The target is a YqcC-like domain-containing protein from an unclassified Halothiobacillus.

Target sequence: MGGAIMASKTPSASELFSLLDEIAHILREIGLNTERPTDAAMASTAPFCFDTLAFHAWLEWVFLPRMQQTIEQERNLAAPCNIAPLAEYQFATYAEPTHHLLALLTELDTQINAYFHLPMENQK

Starting nanobody, numbered sequentially along its chain: EVQLVESGGGLVQPGGSLRLSCAASGRTDSIFDMGWFRQAPGKGRELVASIYWGSGSTYYPDSVEGRFTISRDNAKRMVYLQMNSLRAEDTAVYYCAALAMYSEFNYNLYWGQGTQVTVSS

All structures and binding outcomes here are computed predictions, and none comes from an experiment.

## Round 1: Positions 106 and 108

In the binder's CDR3 loop, Asn106 changes to Tyr and Asn108 to His. Asn106 touches target Ala79 and hydrogen-bonds to Glu121 and the Pro80 backbone, while Asn108 hydrogen-bonds to target Asn82. The double substitution enhances predicted affinity and becomes the current lead.

Tyr106 lies against target Pro80, Asn82 and Glu121, and His108 only grazes Pro85. Broader packing may outweigh the lost hydrogen bonds, but neither mutation can be credited separately.

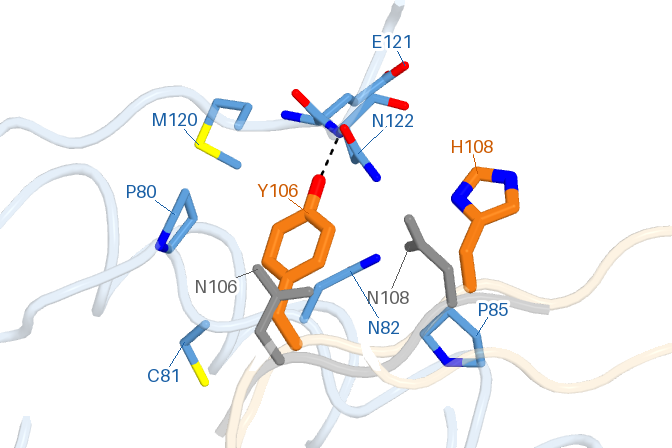
Binder Asn106 to Tyr and Asn108 to His, with old side chains gray, new ones orange, and target residues, including Pro80, Asn82, Pro85 and Glu121, blue. The close-ups each come from a single predicted structure, whose polar contacts are dashed; the text follows the consensus of the predictions, so the two can differ.

## Round 2: Position 107

The binder is altered by Tyr107 to Phe, at a CDR3 residue that contacts target Phe48, Ile83 and Leu86 and pairs its backbone with Asn82. Its modelled grip is thereby loosened, and Tyr107 stays.

Phe107 keeps the backbone pairing but exchanges target Phe48 for Phe50 and Trp58. The tyrosine hydroxyl may help position the ring: it bonds to the target's Phe48 backbone in the starting design, although not in the current lead.

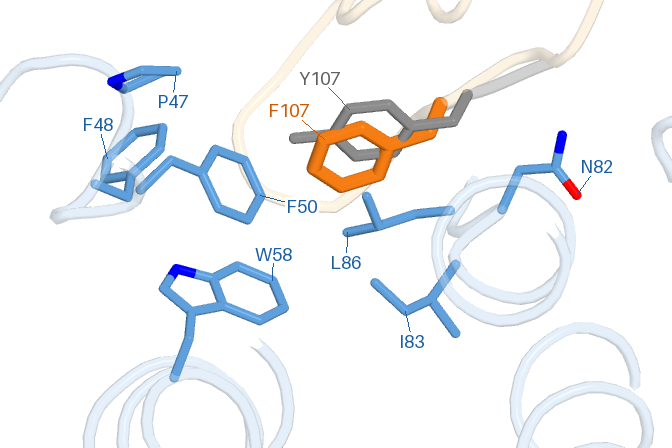
Binder Tyr107 to Phe, among target Phe48, Phe50, Trp58, Asn82, Ile83 and Leu86.

## Round 3: Positions 102 and 108

Tyr102 to Trp and His108 to Ile change two CDR3 residues, the first without lasting target contact and the second just brushing target Pro85. In a word, the prediction is neutral, and neither is kept.

Trp102 also finds no steady partner, and Ile108 brushes the same proline. Both positions seem too peripheral for added hydrophobic surface to matter.

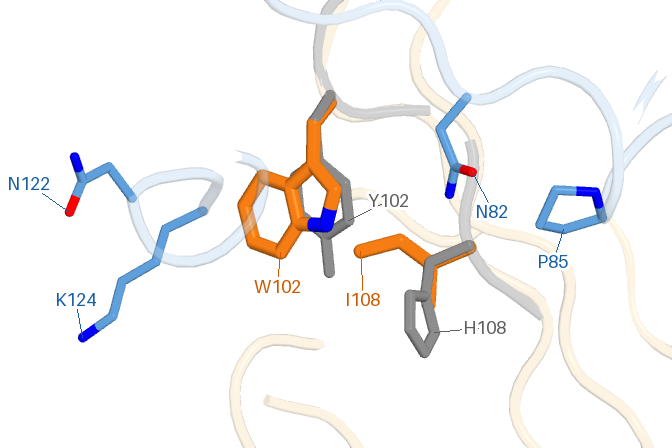
Binder His108 to Ile and Tyr102 to Trp, with target Asn82, Pro85, Asn122 and Lys124.

## Round 4: Positions 59 and 105

Tyr59 to Trp in CDR2 accompanies Phe105 to Asp in CDR3. Tyr59 rests on target Thr93, while Phe105 sits among the target's helical residues Trp58, Phe63, Arg66 and Met67. The pair leaves the nanobody a far weaker binder in the model and is discarded.

No reliable bound arrangement emerges. A small charged group in a largely hydrophobic pocket is the likelier cause, though Trp59 may contribute.

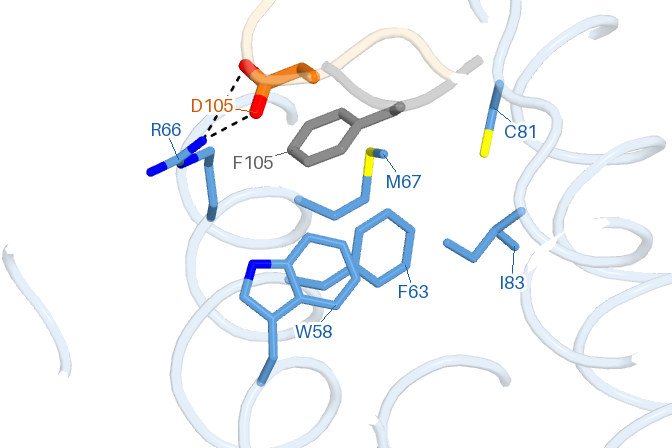
Binder Phe105 to Asp, with target Trp58, Phe63, Arg66 and Met67.

## Round 5: Positions 52 and 99

Tyr52 to Trp alters a CDR2 contact with target Phe50, and Leu99 to Arg alters a CDR3 contact with target Leu86 and Tyr89. Predicted binding is sharply down against the current lead, which stands.

The binder cannot be placed with confidence. Burying arginine's charge against a nonpolar helix face would plausibly be costly, and the larger tryptophan might also fit poorly.

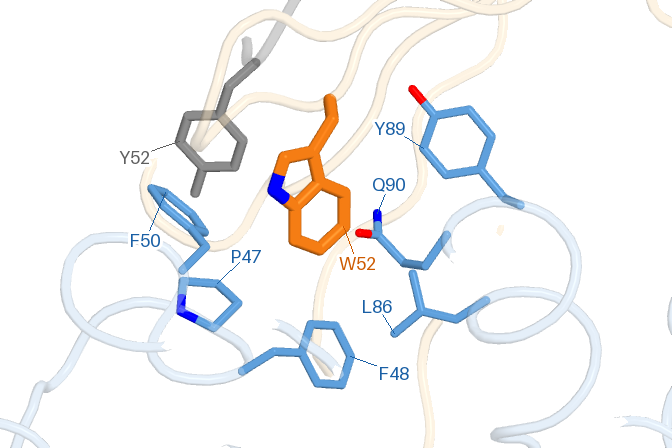
Binder Tyr52 to Trp, with target Pro47, Phe48, Phe50 and Tyr89.

## Round 6: Positions 27 and 101

Arg27 to Ser changes a CDR1 residue with no persistent target contact, and Met101 to Phe changes a CDR3 residue touching target Pro47. The substitutions are neutral with respect to computed affinity and are not retained.

Phe101 meets the same proline, and Ser27 stays uninvolved. Binder Phe105 and Tyr107 gain contacts, but these bring no evident benefit.

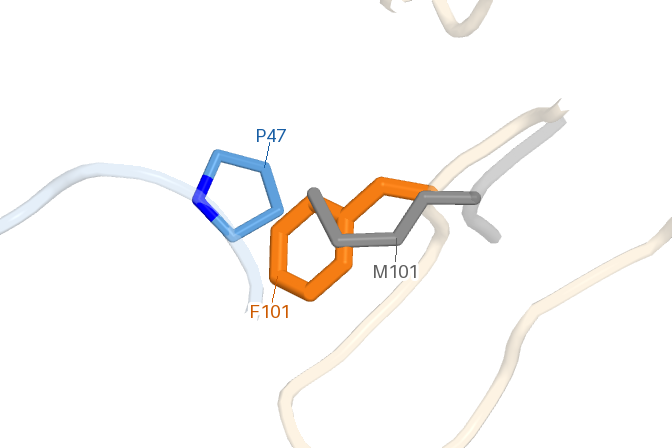
Binder Met101 to Phe, beside target Pro47.

## Round 7: Position 33

The binder is altered by Asp33 to Asn in CDR1, where the aspartate both touches and hydrogen-bonds to target Tyr89. Its predicted grip tightens, making this the current lead.

Asn33 preserves those interactions. Elsewhere, binder Phe32 regains target Pro47, and binder Tyr107 recovers its bond to the target's Phe48 backbone. A neutral amide is easier to remove from water than a carboxylate, which may favor it beside an aromatic ring.

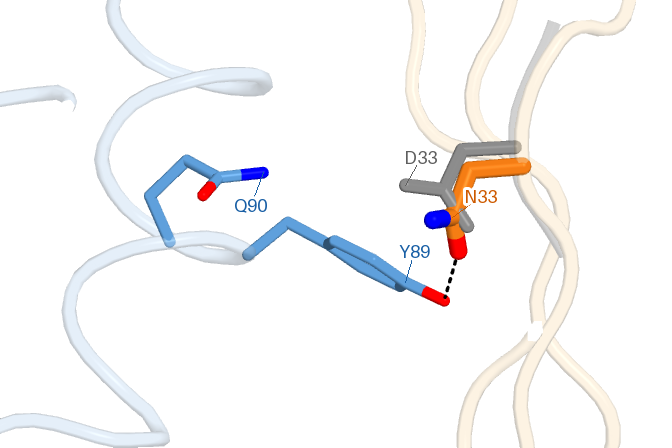
Binder Asp33 to Asn, beside target Tyr89 and Gln90.

## Round 8: Position 106

Tyr106 to Asn restores the starting residue where the binder's ring lies against target Pro80 and Asn82. The expected effect is, in a word, neutral, so Tyr106 remains.

Asn106 hydrogen-bonds to target Glu121 and the Pro80 backbone. Polar bonding and aromatic packing appear interchangeable here, which cautions against attributing the first round's gain to tyrosine alone.

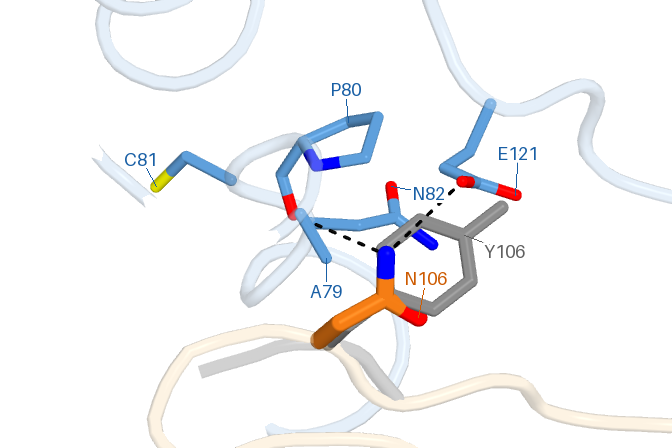
Binder Tyr106 to Asn, with target Pro80, Asn82 and Glu121.

## Round 9: Positions 106 and 109

Tyr106 to Trp enlarges the ring on target Pro80 and Asn82. Leu109 to Val shortens a CDR3 side chain lying across target Pro85, Glu88 and Tyr89. Together they leave a much weaker predicted binder, and both are dropped.

Trp106 adds contact with target Ala79 and a hydrogen bond to Glu121, whereas Val109 no longer reaches Glu88. Poorer coverage of the helix may be responsible, although the two effects are not separated.

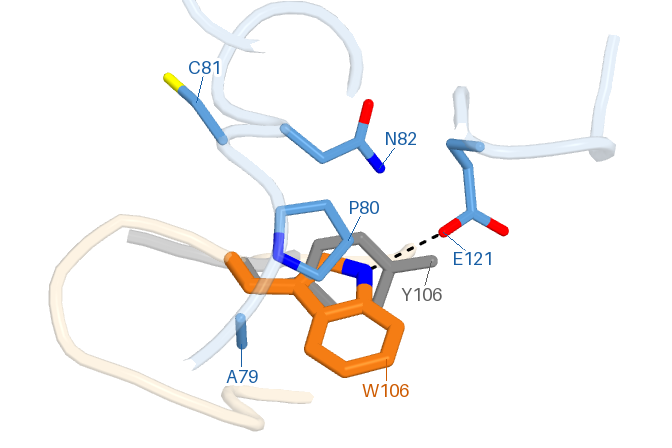
Binder Tyr106 to Trp, with target Ala79, Pro80, Asn82 and Glu121.

## Round 10: Positions 105 and 107

Phe105 to Leu and Tyr107 to Arg remove two binder rings, one in the pocket around target Trp58 and Phe63, the other against target Pro47, Ile83 and Leu86. Computed binding falls far below that of the current lead, and both rings stay.

The model yields no trustworthy complex. These aromatics probably anchor CDR3 while their backbones pair with target Asn82, a role that a smaller side chain and a charged one may fill poorly.

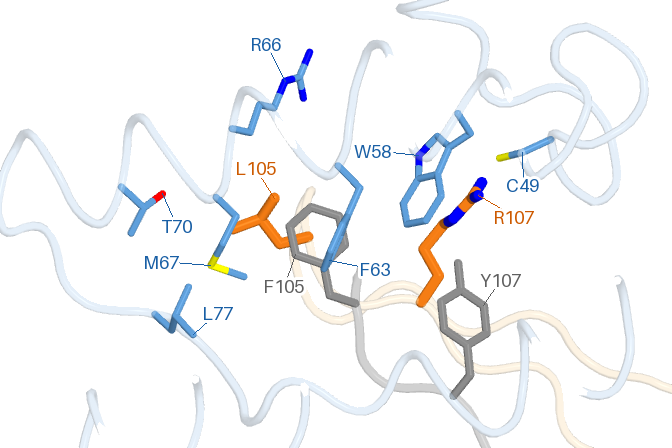
Binder Phe105 to Leu and Tyr107 to Arg, with target Trp58, Phe63, Arg66 and Met67.

## Round 11: Positions 35 and 109

Gly35 to Ser adds a side chain where the CDR1 backbone hydrogen-bonds to target Tyr89. Leu109 to Phe enlarges the residue covering target Pro85, Glu88 and Tyr89. The substitutions greatly reduce predicted affinity and are set aside.

Ser35 only skims target Tyr89, without the backbone bond, and Phe109 contacts that tyrosine alone. The binder's framework residue Phe37 loses target Ala92, suggesting that added bulk disturbs the fit along the helix.

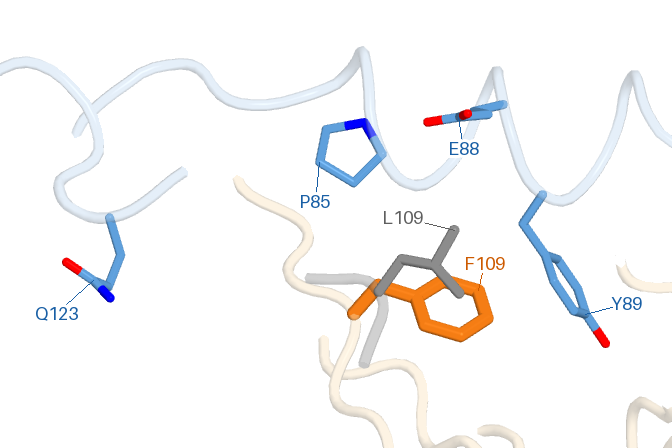
Binder Leu109 to Phe, with target Pro85, Glu88, Tyr89 and Gln123.

## Round 12: Positions 52 and 109

The binder is altered by Tyr52 to Leu, at its contact with target Phe50, and Leu109 to Arg, over target Pro85, Glu88 and Tyr89. Its modelled grip loosens greatly, and the current lead is unchanged.

Arg109 forms a salt bridge with target Glu88 and bonds to the Pro85 backbone, but Leu52 has no stable partner, and binder Phe37 again loses target Ala92. The new polar interactions apparently cannot repay the lost packing.

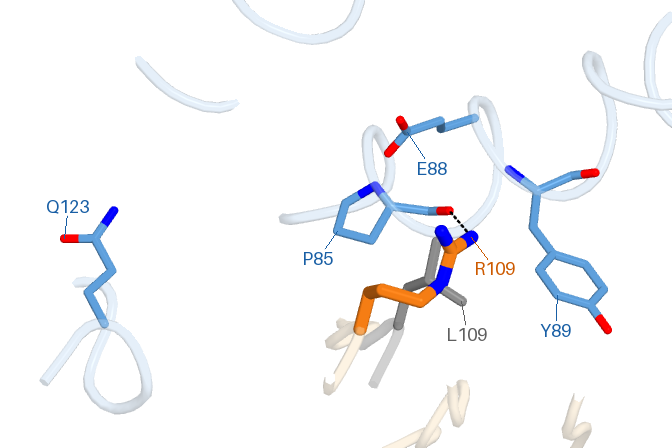
Binder Leu109 to Arg, with target Pro85, Glu88 and Tyr89.

## Round 13: Positions 59 and 109

Tyr59 to Phe removes a binder hydroxyl near target Thr93, while Leu109 to Phe again replaces the leucine on target Pro85, Glu88 and Tyr89. In brief, the prediction is much worse, and neither is adopted.

Phe59 still touches target Thr93. Phe109 trades target Glu88 for Gln123, and binder Phe37 parts from target Ala92. Position 109 is the stronger suspect, since every pair that replaces its leucine fares badly.

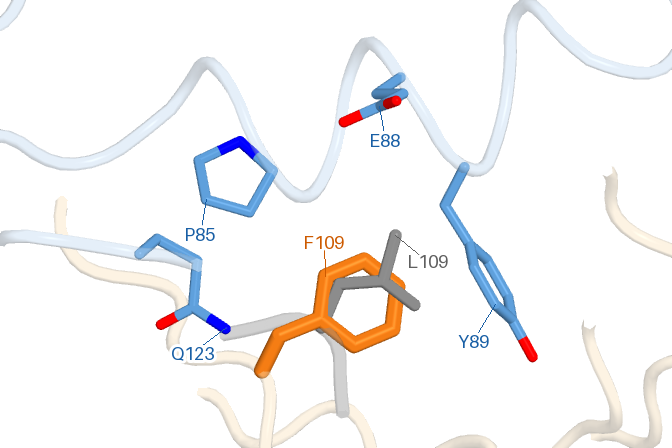
Binder Leu109 to Phe, near target Pro85, Glu88, Tyr89 and Gln123.

## Round 14: Positions 35 and 99

Gly35 to Phe and Leu99 to Val both alter the surroundings of target Tyr89. The glycine backbone bonds to it, and the leucine touches it along with target Leu86. The mutations leave a binder expected to be far weaker, and are not carried forward.

No dependable binding geometry is found. A phenyl ring in place of glycine probably crowds the space that target Tyr89 needs, and valine may add to the loss.

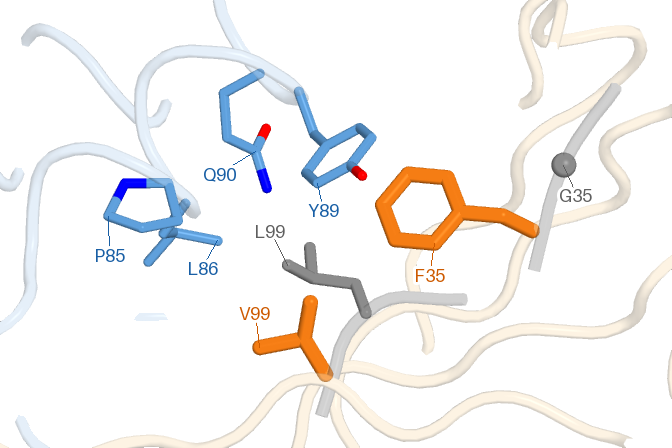
Binder Leu99 to Val and Gly35 to Phe, with target Pro85, Leu86, Tyr89 and Gln90.

## Round 15: Positions 33 and 101

Asn33 to Arg replaces the binder amide bonded to target Tyr89, and Met101 to Gln replaces the side chain on target Pro47. Predicted binding is up against the current lead, and this variant takes its place.

Arg33 lies along target Tyr89 and hydrogen-bonds to Gln90, while binder Ser50 gains a bond to that tyrosine. Gln101 keeps the proline contact. Arginine's longer reach offers a plausible explanation, but its contribution cannot be separated from glutamine's.

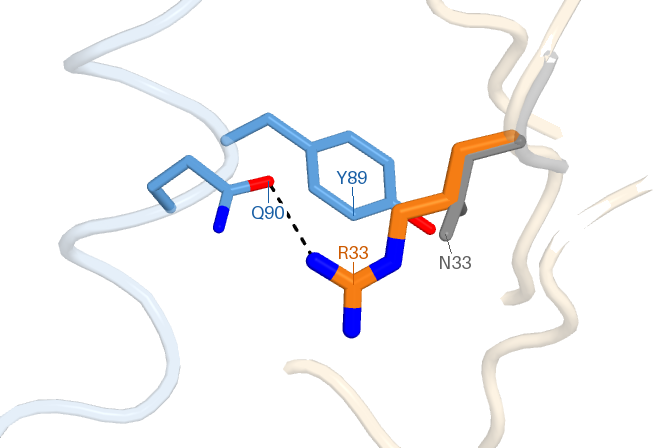
Binder Asn33 to Arg, beside target Tyr89 and Gln90.

## Round 16: Positions 99 and 103

Leu99 to Val and Ser103 to Gly trim two CDR3 side chains. The leucine presses against target Leu86 and Tyr89, while the serine lightly touches target Ala79 and Pro80. The substitutions strongly reduce computed affinity, and neither is kept.

Val99 loses target Leu86, and binder Tyr107 loses target Pro47 and its bond to Phe48. Valine seems too short here, though glycine could also make the loop too flexible.

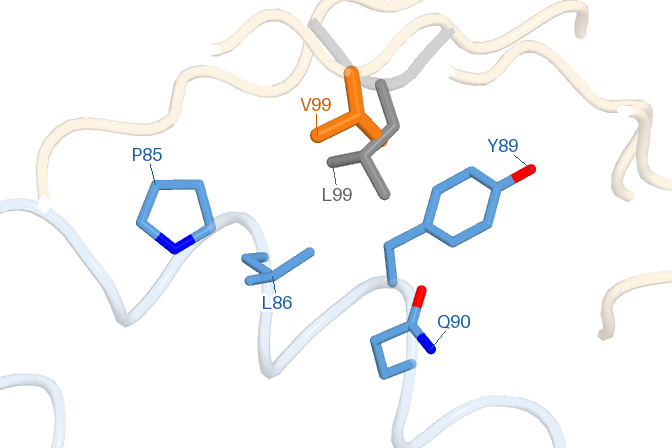
Binder Leu99 to Val, with target Pro85, Leu86, Tyr89 and Gln90.

## Round 17: Position 35

The binder is altered by Gly35 to Ser alone, at the backbone hydrogen bond to target Tyr89. Its predicted grip is greatly loosened, so glycine stays.

Ser35 touches target Tyr89, but the backbone bonds to that residue from binder positions 34 and 35 disappear. Binder Arg33 also loses target Gln90, and binder Phe37 loses target Ala92. Even a small side chain appears to keep the tyrosine from seating, which could by itself account for round 11.

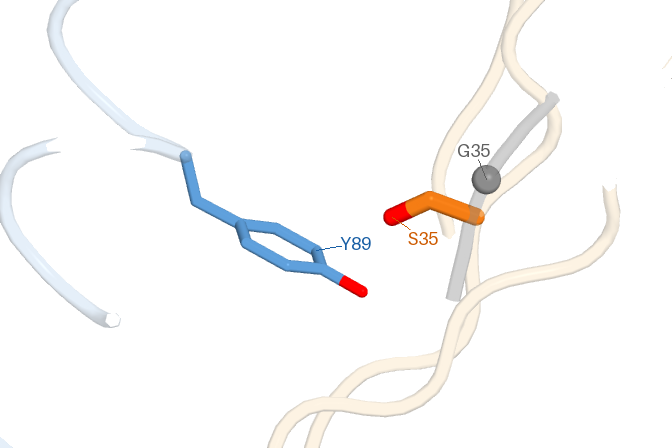
Binder Gly35 to Ser, beside target Tyr89.

## What the target asks of a binder

The best design is the lead from round 15, predicted to bind far better than the start and modelled with a confident interface. It carries Asp33 to Arg, Met101 to Gln, Asn106 to Tyr and Asn108 to His.

Final sequence: EVQLVESGGGLVQPGGSLRLSCAASGRTDSIFRMGWFRQAPGKGRELVASIYWGSGSTYYPDSVEGRFTISRDNAKRMVYLQMNSLRAEDTAVYYCAALAQYSEFYYHLYWGQGTQVTVSS

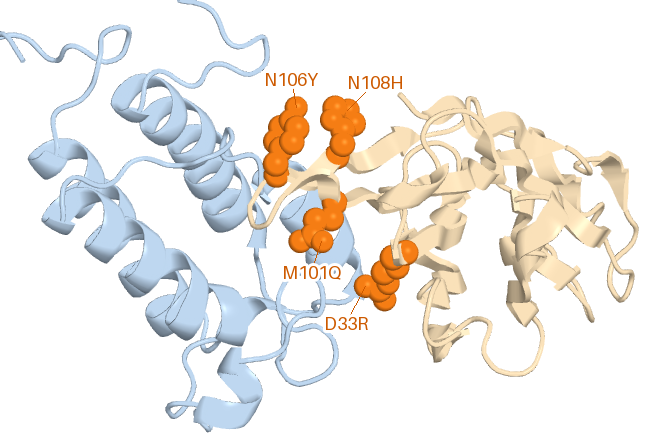
The final complex, with the target pale blue, the binder pale orange and side chains that differ from the start as orange spheres.

The predictions favor a close fit around target Tyr89. On the binder, this means glycine at 35, leaving the backbone accessible, and leucines at 99 and 109 to cover the helix, with Phe37 alongside. The case for the leucines rests on paired mutations, as does that for keeping binder Tyr52 against target Phe50. At binder position 33, asparagine is preferred to aspartate, and arginine does better still when accompanied by Gln101.

They also favor aromatic anchors in CDR3, with their backbones paired to target Asn82. Binder Phe105, replaced only in pairs, fills the pocket formed by target Trp58, Phe63, Arg66 and Met67, while neighboring Glu104 forms a salt bridge to that arginine. Binder Tyr107 covers target Ile83 and Leu86 and does better with its hydroxyl than without. Binder positions 27, 101, 102, 106 and 108 tolerate some variation.

The changes to avoid, on these predictions, are added bulk at binder position 35, shorter or larger replacements for the leucines, and charges in place of the hydrophobic anchors.